Interviewer: What surface does this minibinder cover on its target, a TonB family protein from Yersinia?

Designer: It covers exposed strands, nearby loops and the target's N-terminal segment, using two strands and a helix. All binding effects here are predictions, and nothing is measured.

Interviewer: The target sequence is: MIQYQVANFPQLIERNIEIFPSCAWAHDKEGYVMIAYDINVAGRVENAKIVEVEPKNLFEKSALDSIYKWKYEPNKPTSGMGVTINYKRPK

The binder starts as: MEVIIIFNLKTGDLRIDADEPLTKDTIKKIERLYLRLYRKIKEASGNPGDYEETFRKLSKEIRRFVKAVEEAIEKQ

Computed backbone of the complex, before any changes:
Amino acid sequence: MIQYQVANFPQLIERNIEIFPSCAWAHDKEGYVMIAYDINVAGRVENAKIVEVEPKNLFEKSALDSIYKWKYEPNKPTSGMGVTINYKRPK
Amino acid sequence: MEVIIIFNLKTGDLRIDADEPLTKDTIKKIERLYLRLYRKIKEASGNPGDYEETFRKLSKEIRRFVKAVEEAIEKQ
């Protein structure tokens, strides 16, 4: 659900839910992945690069697999996007 | 509560997806916090901006911003 967005931000049409890795879930791990990326003319993520992660070697694949499935509105190619994907356990 | 914050570092635009509606007071607080963060983003950027490197260099500040936003939403 979109709660706050300033003008000229490309509309995020489809955002899938990140898959919490089974091993991390079983061992009560939490963390985050920070990704820098661009949006191409088709509205897809490209050039995604992990710029920070905690802990290392646990959440990276889940985060990258997820963000490459995102769909933004087409025809608004954009550079300089960033996001933090959090892996938190419920409540 | 899940909060996703997406940054356009080039323009300074921000998108916040949260599980609950944001109150006017919460939005004002977020705007104040973001103005301070964005000033740091612009200062850290080269010309033309290297947005990947800027996001990396300011990762702690960005994480603090995200946590502050989450806390503000929890308190509303």

What do p.Ile5Gln and p.Arg15Asn do, one on each binder strand?

Designer: Predicted affinity is about unchanged. Position 5 only grazes the target either way. Asn15 keeps target Phe9 but loses Ile2, Gln5 and Leu12, so that reach seems dispensable here. Only improvements carry forward, so the start remains the working design.

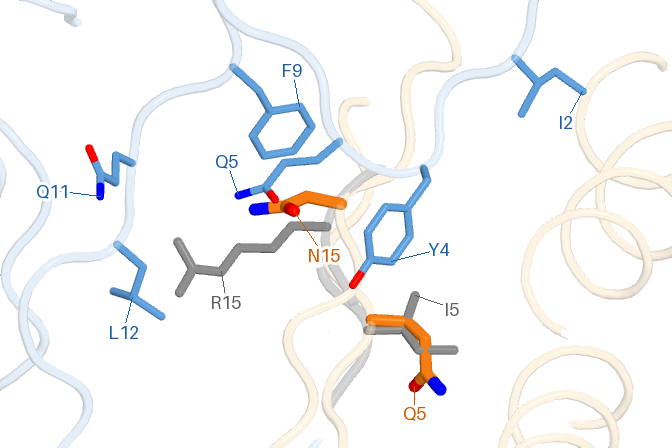
p.Ile5Gln and p.Arg15Asn near target Gln5, Phe9 and Leu12, with old side chains gray, new ones orange and target residues blue. The close-ups each come from a single predicted structure, whose polar contacts are dashed; only those that persist from model to model count as bonds in the text.

Interviewer: And p.Ile5Arg with p.Ile6Leu, on the first strand?

Designer: This candidate is predicted to bind far more weakly. Arg5 gains a backbone hydrogen bond with target Thr84, and Leu6 keeps isoleucine's contacts with target Phe9, Trp70 and Val83. These contacts don't explain so large a drop.

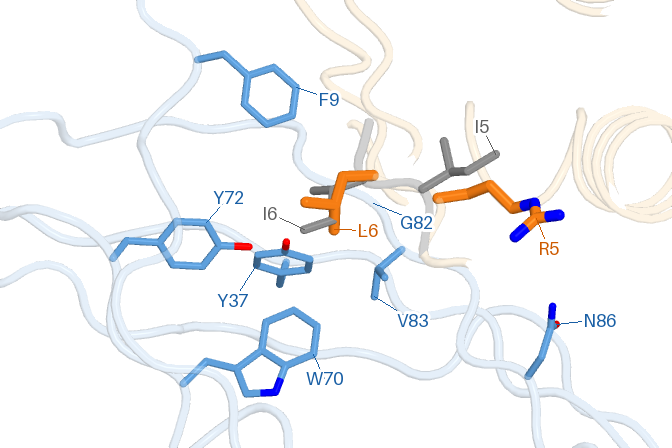
p.Ile5Arg and p.Ile6Leu near target Phe9, Trp70 and Val83.

Interviewer: What about p.Ala18Pro in a loop, with p.Tyr51Trp in the second helix?

Designer: The modelled interaction gets weaker. Pro18 skims the target, and Trp51 lies against target Gly80 as tyrosine does. Binder Ile16 loses its backbone bond and packing with target Tyr4, suggesting disturbed strand pairing.

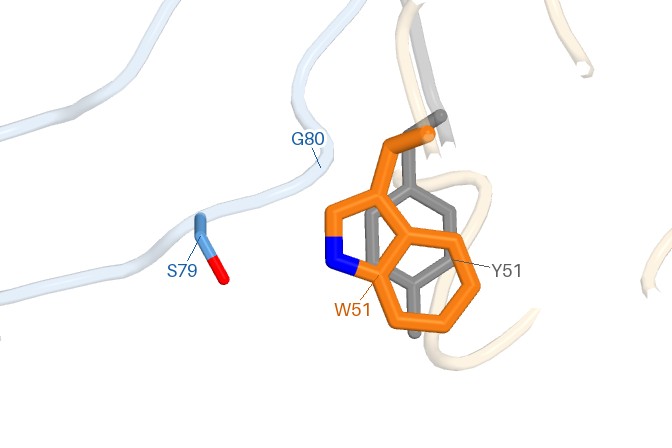
p.Tyr51Trp beside target Ser79 and Gly80.

Interviewer: How do the loop mutation p.Glu20His and the helix mutation p.Arg56Leu fare?

Designer: They are expected to hurt. His20 loses a glancing contact with target Gln3, while Leu56 still meets target Val51. Binder Phe55 loses target Val83, perhaps reflecting a shifted helix.

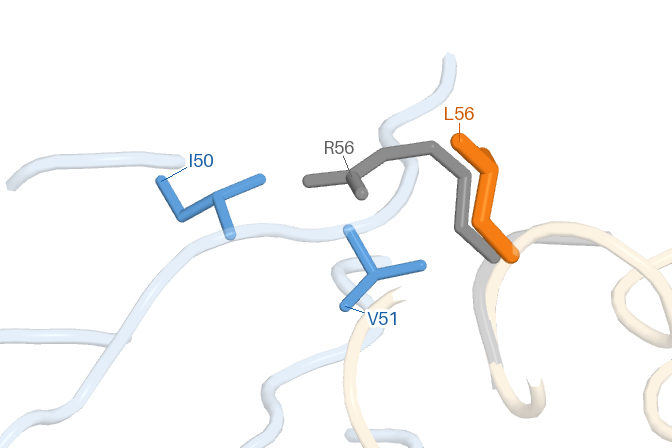
p.Arg56Leu beside target Ile50 and Val51.

Interviewer: Staying on that helix, p.Phe55Gln with p.Ser59Tyr?

Designer: This is expected to be a weaker binder. Phe55 fills a largely hydrophobic patch of target Met34, Ile35, Ala36, Val51, Gly82 and Val83, whereas polar glutamine makes no lasting contact. Tyr59 adds target Val51, apparently without compensating.

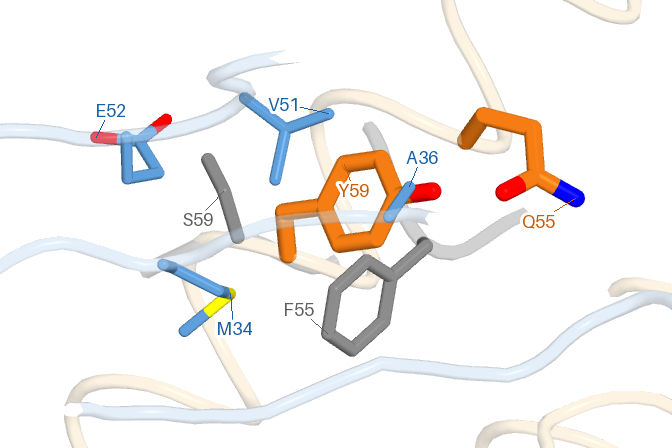
p.Phe55Gln and p.Ser59Tyr near target Met34, Ala36 and Val51, with the old binder overlaid on the new pose.

Interviewer: And p.Phe55Arg, with p.Ile16Val on the second strand?

Designer: The pair is expected to reduce affinity. Val16 preserves the backbone bonds to target Gln3 and Tyr4, but Arg55 only brushes target Ala36 and Val51. A charged side chain probably suits this greasy patch poorly.

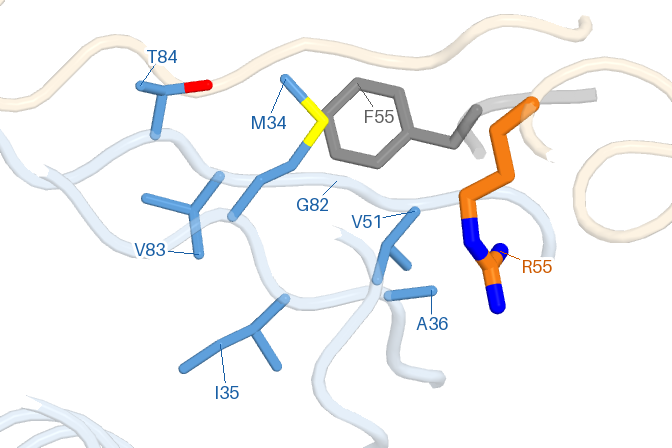
p.Phe55Arg near target Met34, Ala36, Val51 and Val83.

Interviewer: What happens with p.Ile6Gln and p.Asp13Leu, on neighbouring strands?

Designer: The candidate is predicted to bind more weakly. Gln6 hydrogen-bonds to target Tyr72 but gives up Trp70 and Val83, and Leu13 loses target Val6. Trading hydrophobic packing for a polar bond may be the cost.

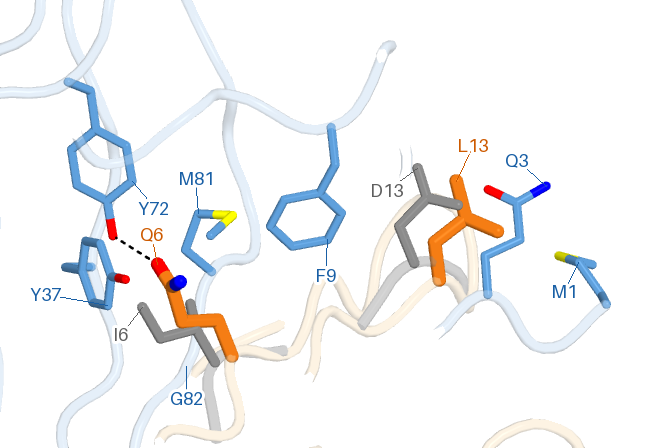
p.Ile6Gln and p.Asp13Leu near target Phe9 and Tyr72.

Interviewer: And p.Asp13Gly with p.Asp17Leu, both on the second strand?

Designer: The modelled interaction holds about steady. Glycine relinquishes aspartate's packing against target Val6 and Phe9, while Leu17 reaches target Ile2 as well as Met1. These effects may cancel, and the start stays the working design.

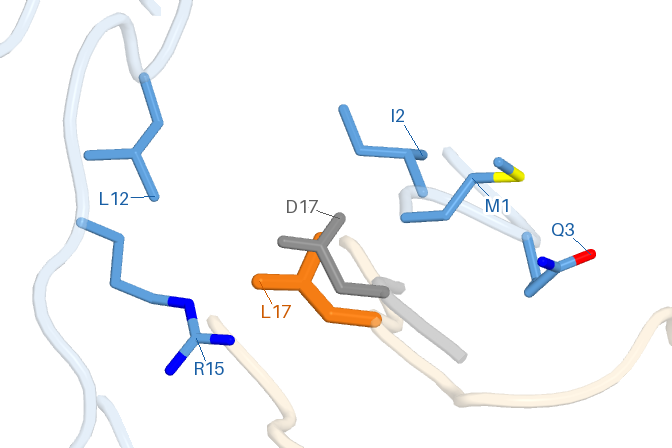
p.Asp17Leu near target Met1 and Ile2.

Interviewer: What about p.Glu2Val on the first strand, with p.Glu71Asp in the second helix?

Designer: This candidate is predicted to bind more tightly. Val2 rests against target Glu18, where glutamate has no stable contact, and binder Met1 and Val3 gain backbone bonds with target Lys88 and Asn86. Valine favors strands and removes a possible charge repulsion, which may extend the pairing. Position 71 stays off the interface, though its contribution isn't isolated. This becomes the working design.

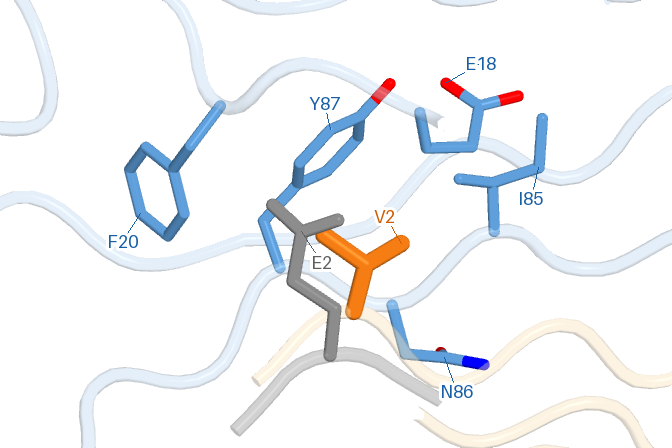
p.Glu2Val near target Glu18 and Tyr87, with the old binder overlaid on the new pose.

Interviewer: From there, p.Asn8His on the first strand and p.Glu74Ala near the helix's end?

Designer: Little change in affinity is expected. His8 adds target Phe9 and Thr78 to asparagine's contact with Met81, while Ala74 forfeits salt bridges to target Lys88 and Lys91. Extra packing may offset the lost charge pairs.

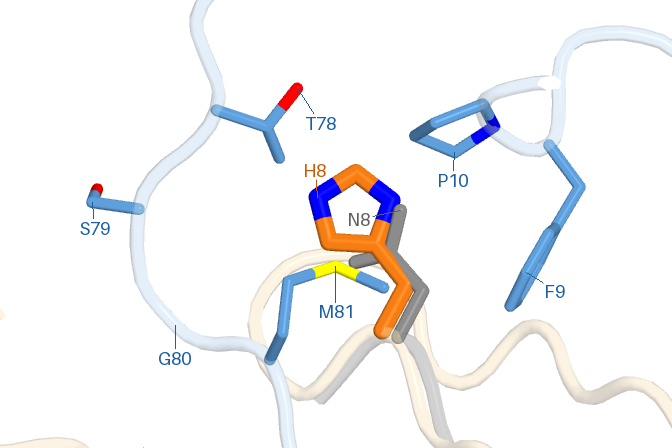
p.Asn8His near target Phe9, Thr78 and Met81.

Interviewer: And p.Ile16Leu on the second strand, with p.Leu22Met in the following loop?

Designer: The candidate is predicted to bind about as well. Leu16 loses side-chain packing with target Tyr4 but keeps the backbone bond, which may matter more. Position 22 goes from grazing that tyrosine to no steady contact.

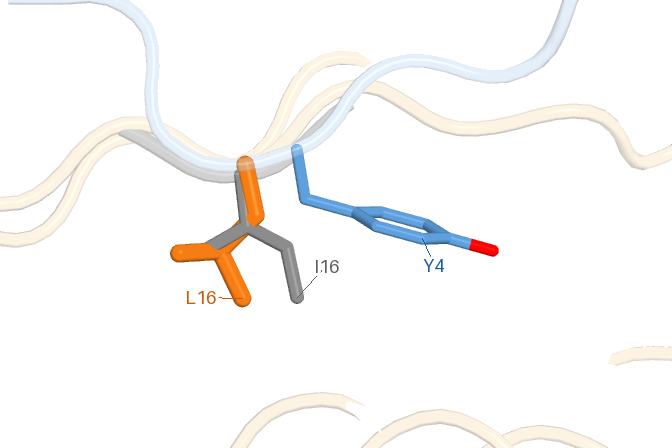
p.Ile16Leu beside target Tyr4.

Interviewer: What if p.Asp13Gly and p.Ala18Pro come together?

Designer: The modelled interaction gets stronger. Gly13 again only skims target Val6, Ala7 and Phe9, but Pro18 now packs against target Gln3, and binder Pro21 gains target Met1. Proline may steady the loop here. Neither mutation's earlier pairing is predicted to help, so context seems important. Both join the working design.

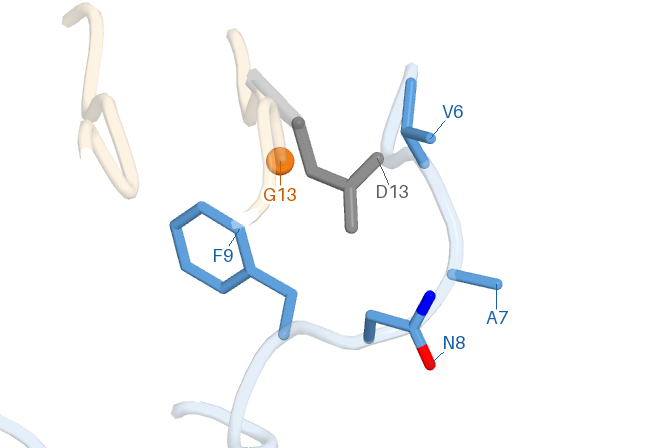
p.Asp13Gly near target Val6, Ala7 and Phe9.

Interviewer: How about p.Val3Arg on the first strand, with p.Glu52Tyr in the helix?

Designer: They are expected to reduce affinity. Arg3 retains backbone pairing with target Asn86 but loses another hydrogen bond to it. Tyr52 bonds to target Ile50's backbone, yet sacrifices glutamate's salt bridge with target Lys49. Either loss could matter.

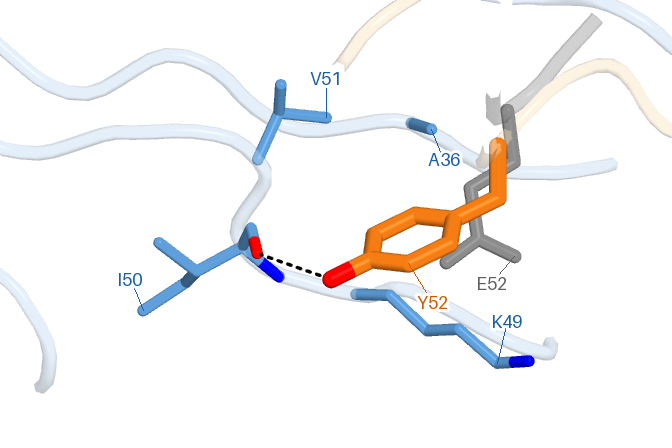
p.Glu52Tyr near target Lys49, Ile50 and Val51.

Interviewer: And the strand mutation p.Arg15Lys with the helix mutation p.Ser59Arg?

Designer: The result is expected to be a weaker binder. Lys15 gains target Gln3 but loses Ile2, Gln5 and Phe9. Arg59 forms a salt bridge with target Glu52 yet leaves Met34, so serine's small size may fit better.

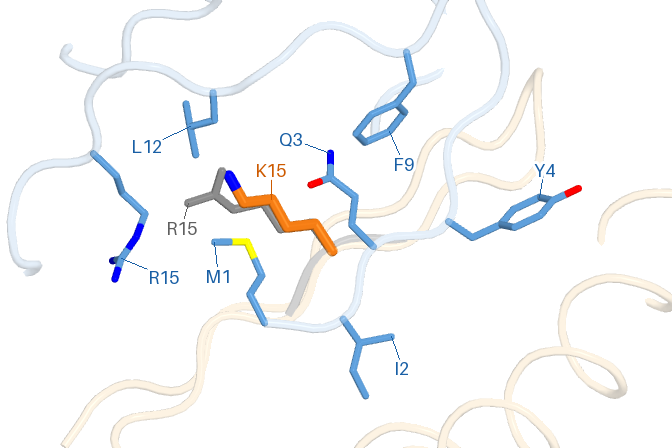
p.Arg15Lys near target Ile2, Gln3, Phe9 and Leu12.

Interviewer: Suppose p.Arg15Lys accompanies p.Asn8His instead?

Designer: That is expected to hurt too. His8 adds target Thr78 and a bond to Ser79's backbone, while Lys15 meets only target Met1 and Phe9. Both lysine candidates lose the binder's Pro18 and Pro21 contacts. Since asparagine seems tolerated earlier, a displaced target N-terminus is a likelier explanation than a strict need for arginine.

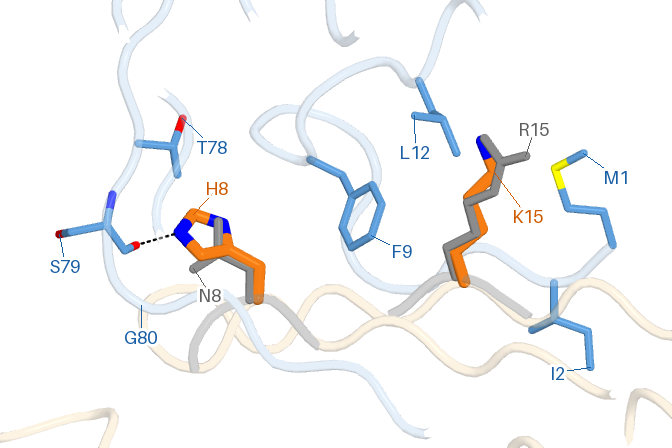
p.Asn8His and p.Arg15Lys near target Met1, Phe9, Thr78 and Ser79.

Interviewer: What of p.Val3Leu on the strand and p.Val66Ala in the helix?

Designer: Modelled binding stays about level. Leu3 keeps valine's hydrogen bonds with target Asn86, and smaller Ala66 loosens the packing against target Thr84, apparently at little cost.

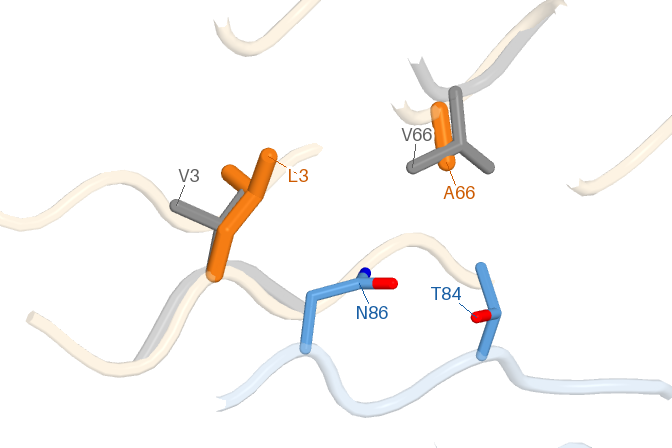
p.Val3Leu and p.Val66Ala near target Thr84 and Asn86.

Interviewer: And p.Ile6Arg with p.Asp17Glu, one on each strand?

Designer: This candidate is predicted to bind more weakly. Arg6 keeps isoleucine's partners and adds target Leu12 and a bond to Tyr72, while Glu17 preserves the salt bridge to target Arg15. Placing a charge among hydrophobic residues may outweigh the added contacts.

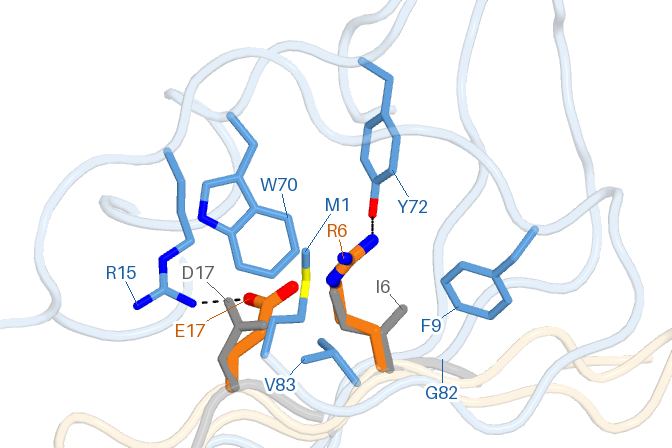
p.Ile6Arg and p.Asp17Glu near target Phe9, Arg15, Trp70 and Tyr72.

Interviewer: Which design comes out best overall?

Designer: The working design with p.Glu2Val, p.Asp13Gly, p.Ala18Pro and p.Glu71Asp, which is predicted to bind more tightly than the start: MVVIIIFNLKTGGLRIDPDEPLTKDTIKKIERLYLRLYRKIKEASGNPGDYEETFRKLSKEIRRFVKAVEDAIEKQ

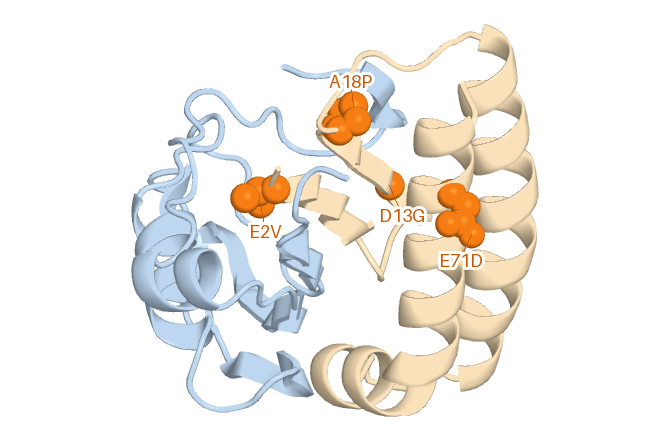
The final complex, with the target pale blue, the binder pale orange and mutated side chains as orange spheres.

Interviewer: So what does this target want from a binder?

Designer: The predictions favor backbone pairing on both binder strands: the first along target Gly80 to Lys88, the second with target Tyr4 and Val6. They favor binder Phe55 on the hydrophobic patch around target Met34 and Val51, and binder Ile6 against target Phe9, Trp70 and Val83. On the binder helix, an acidic residue at 52 and a small one at 59 look preferable. Uncharged Val2 belongs to one favored pair, and Gly13 with Pro18 forms the other.

The predictions argue against polar or charged replacements at binder positions 6 and 55, lysine at 15, and bulk at 59. Even leucine at 6 is suspect. Every candidate changes two residues, so these single-position preferences remain inferences.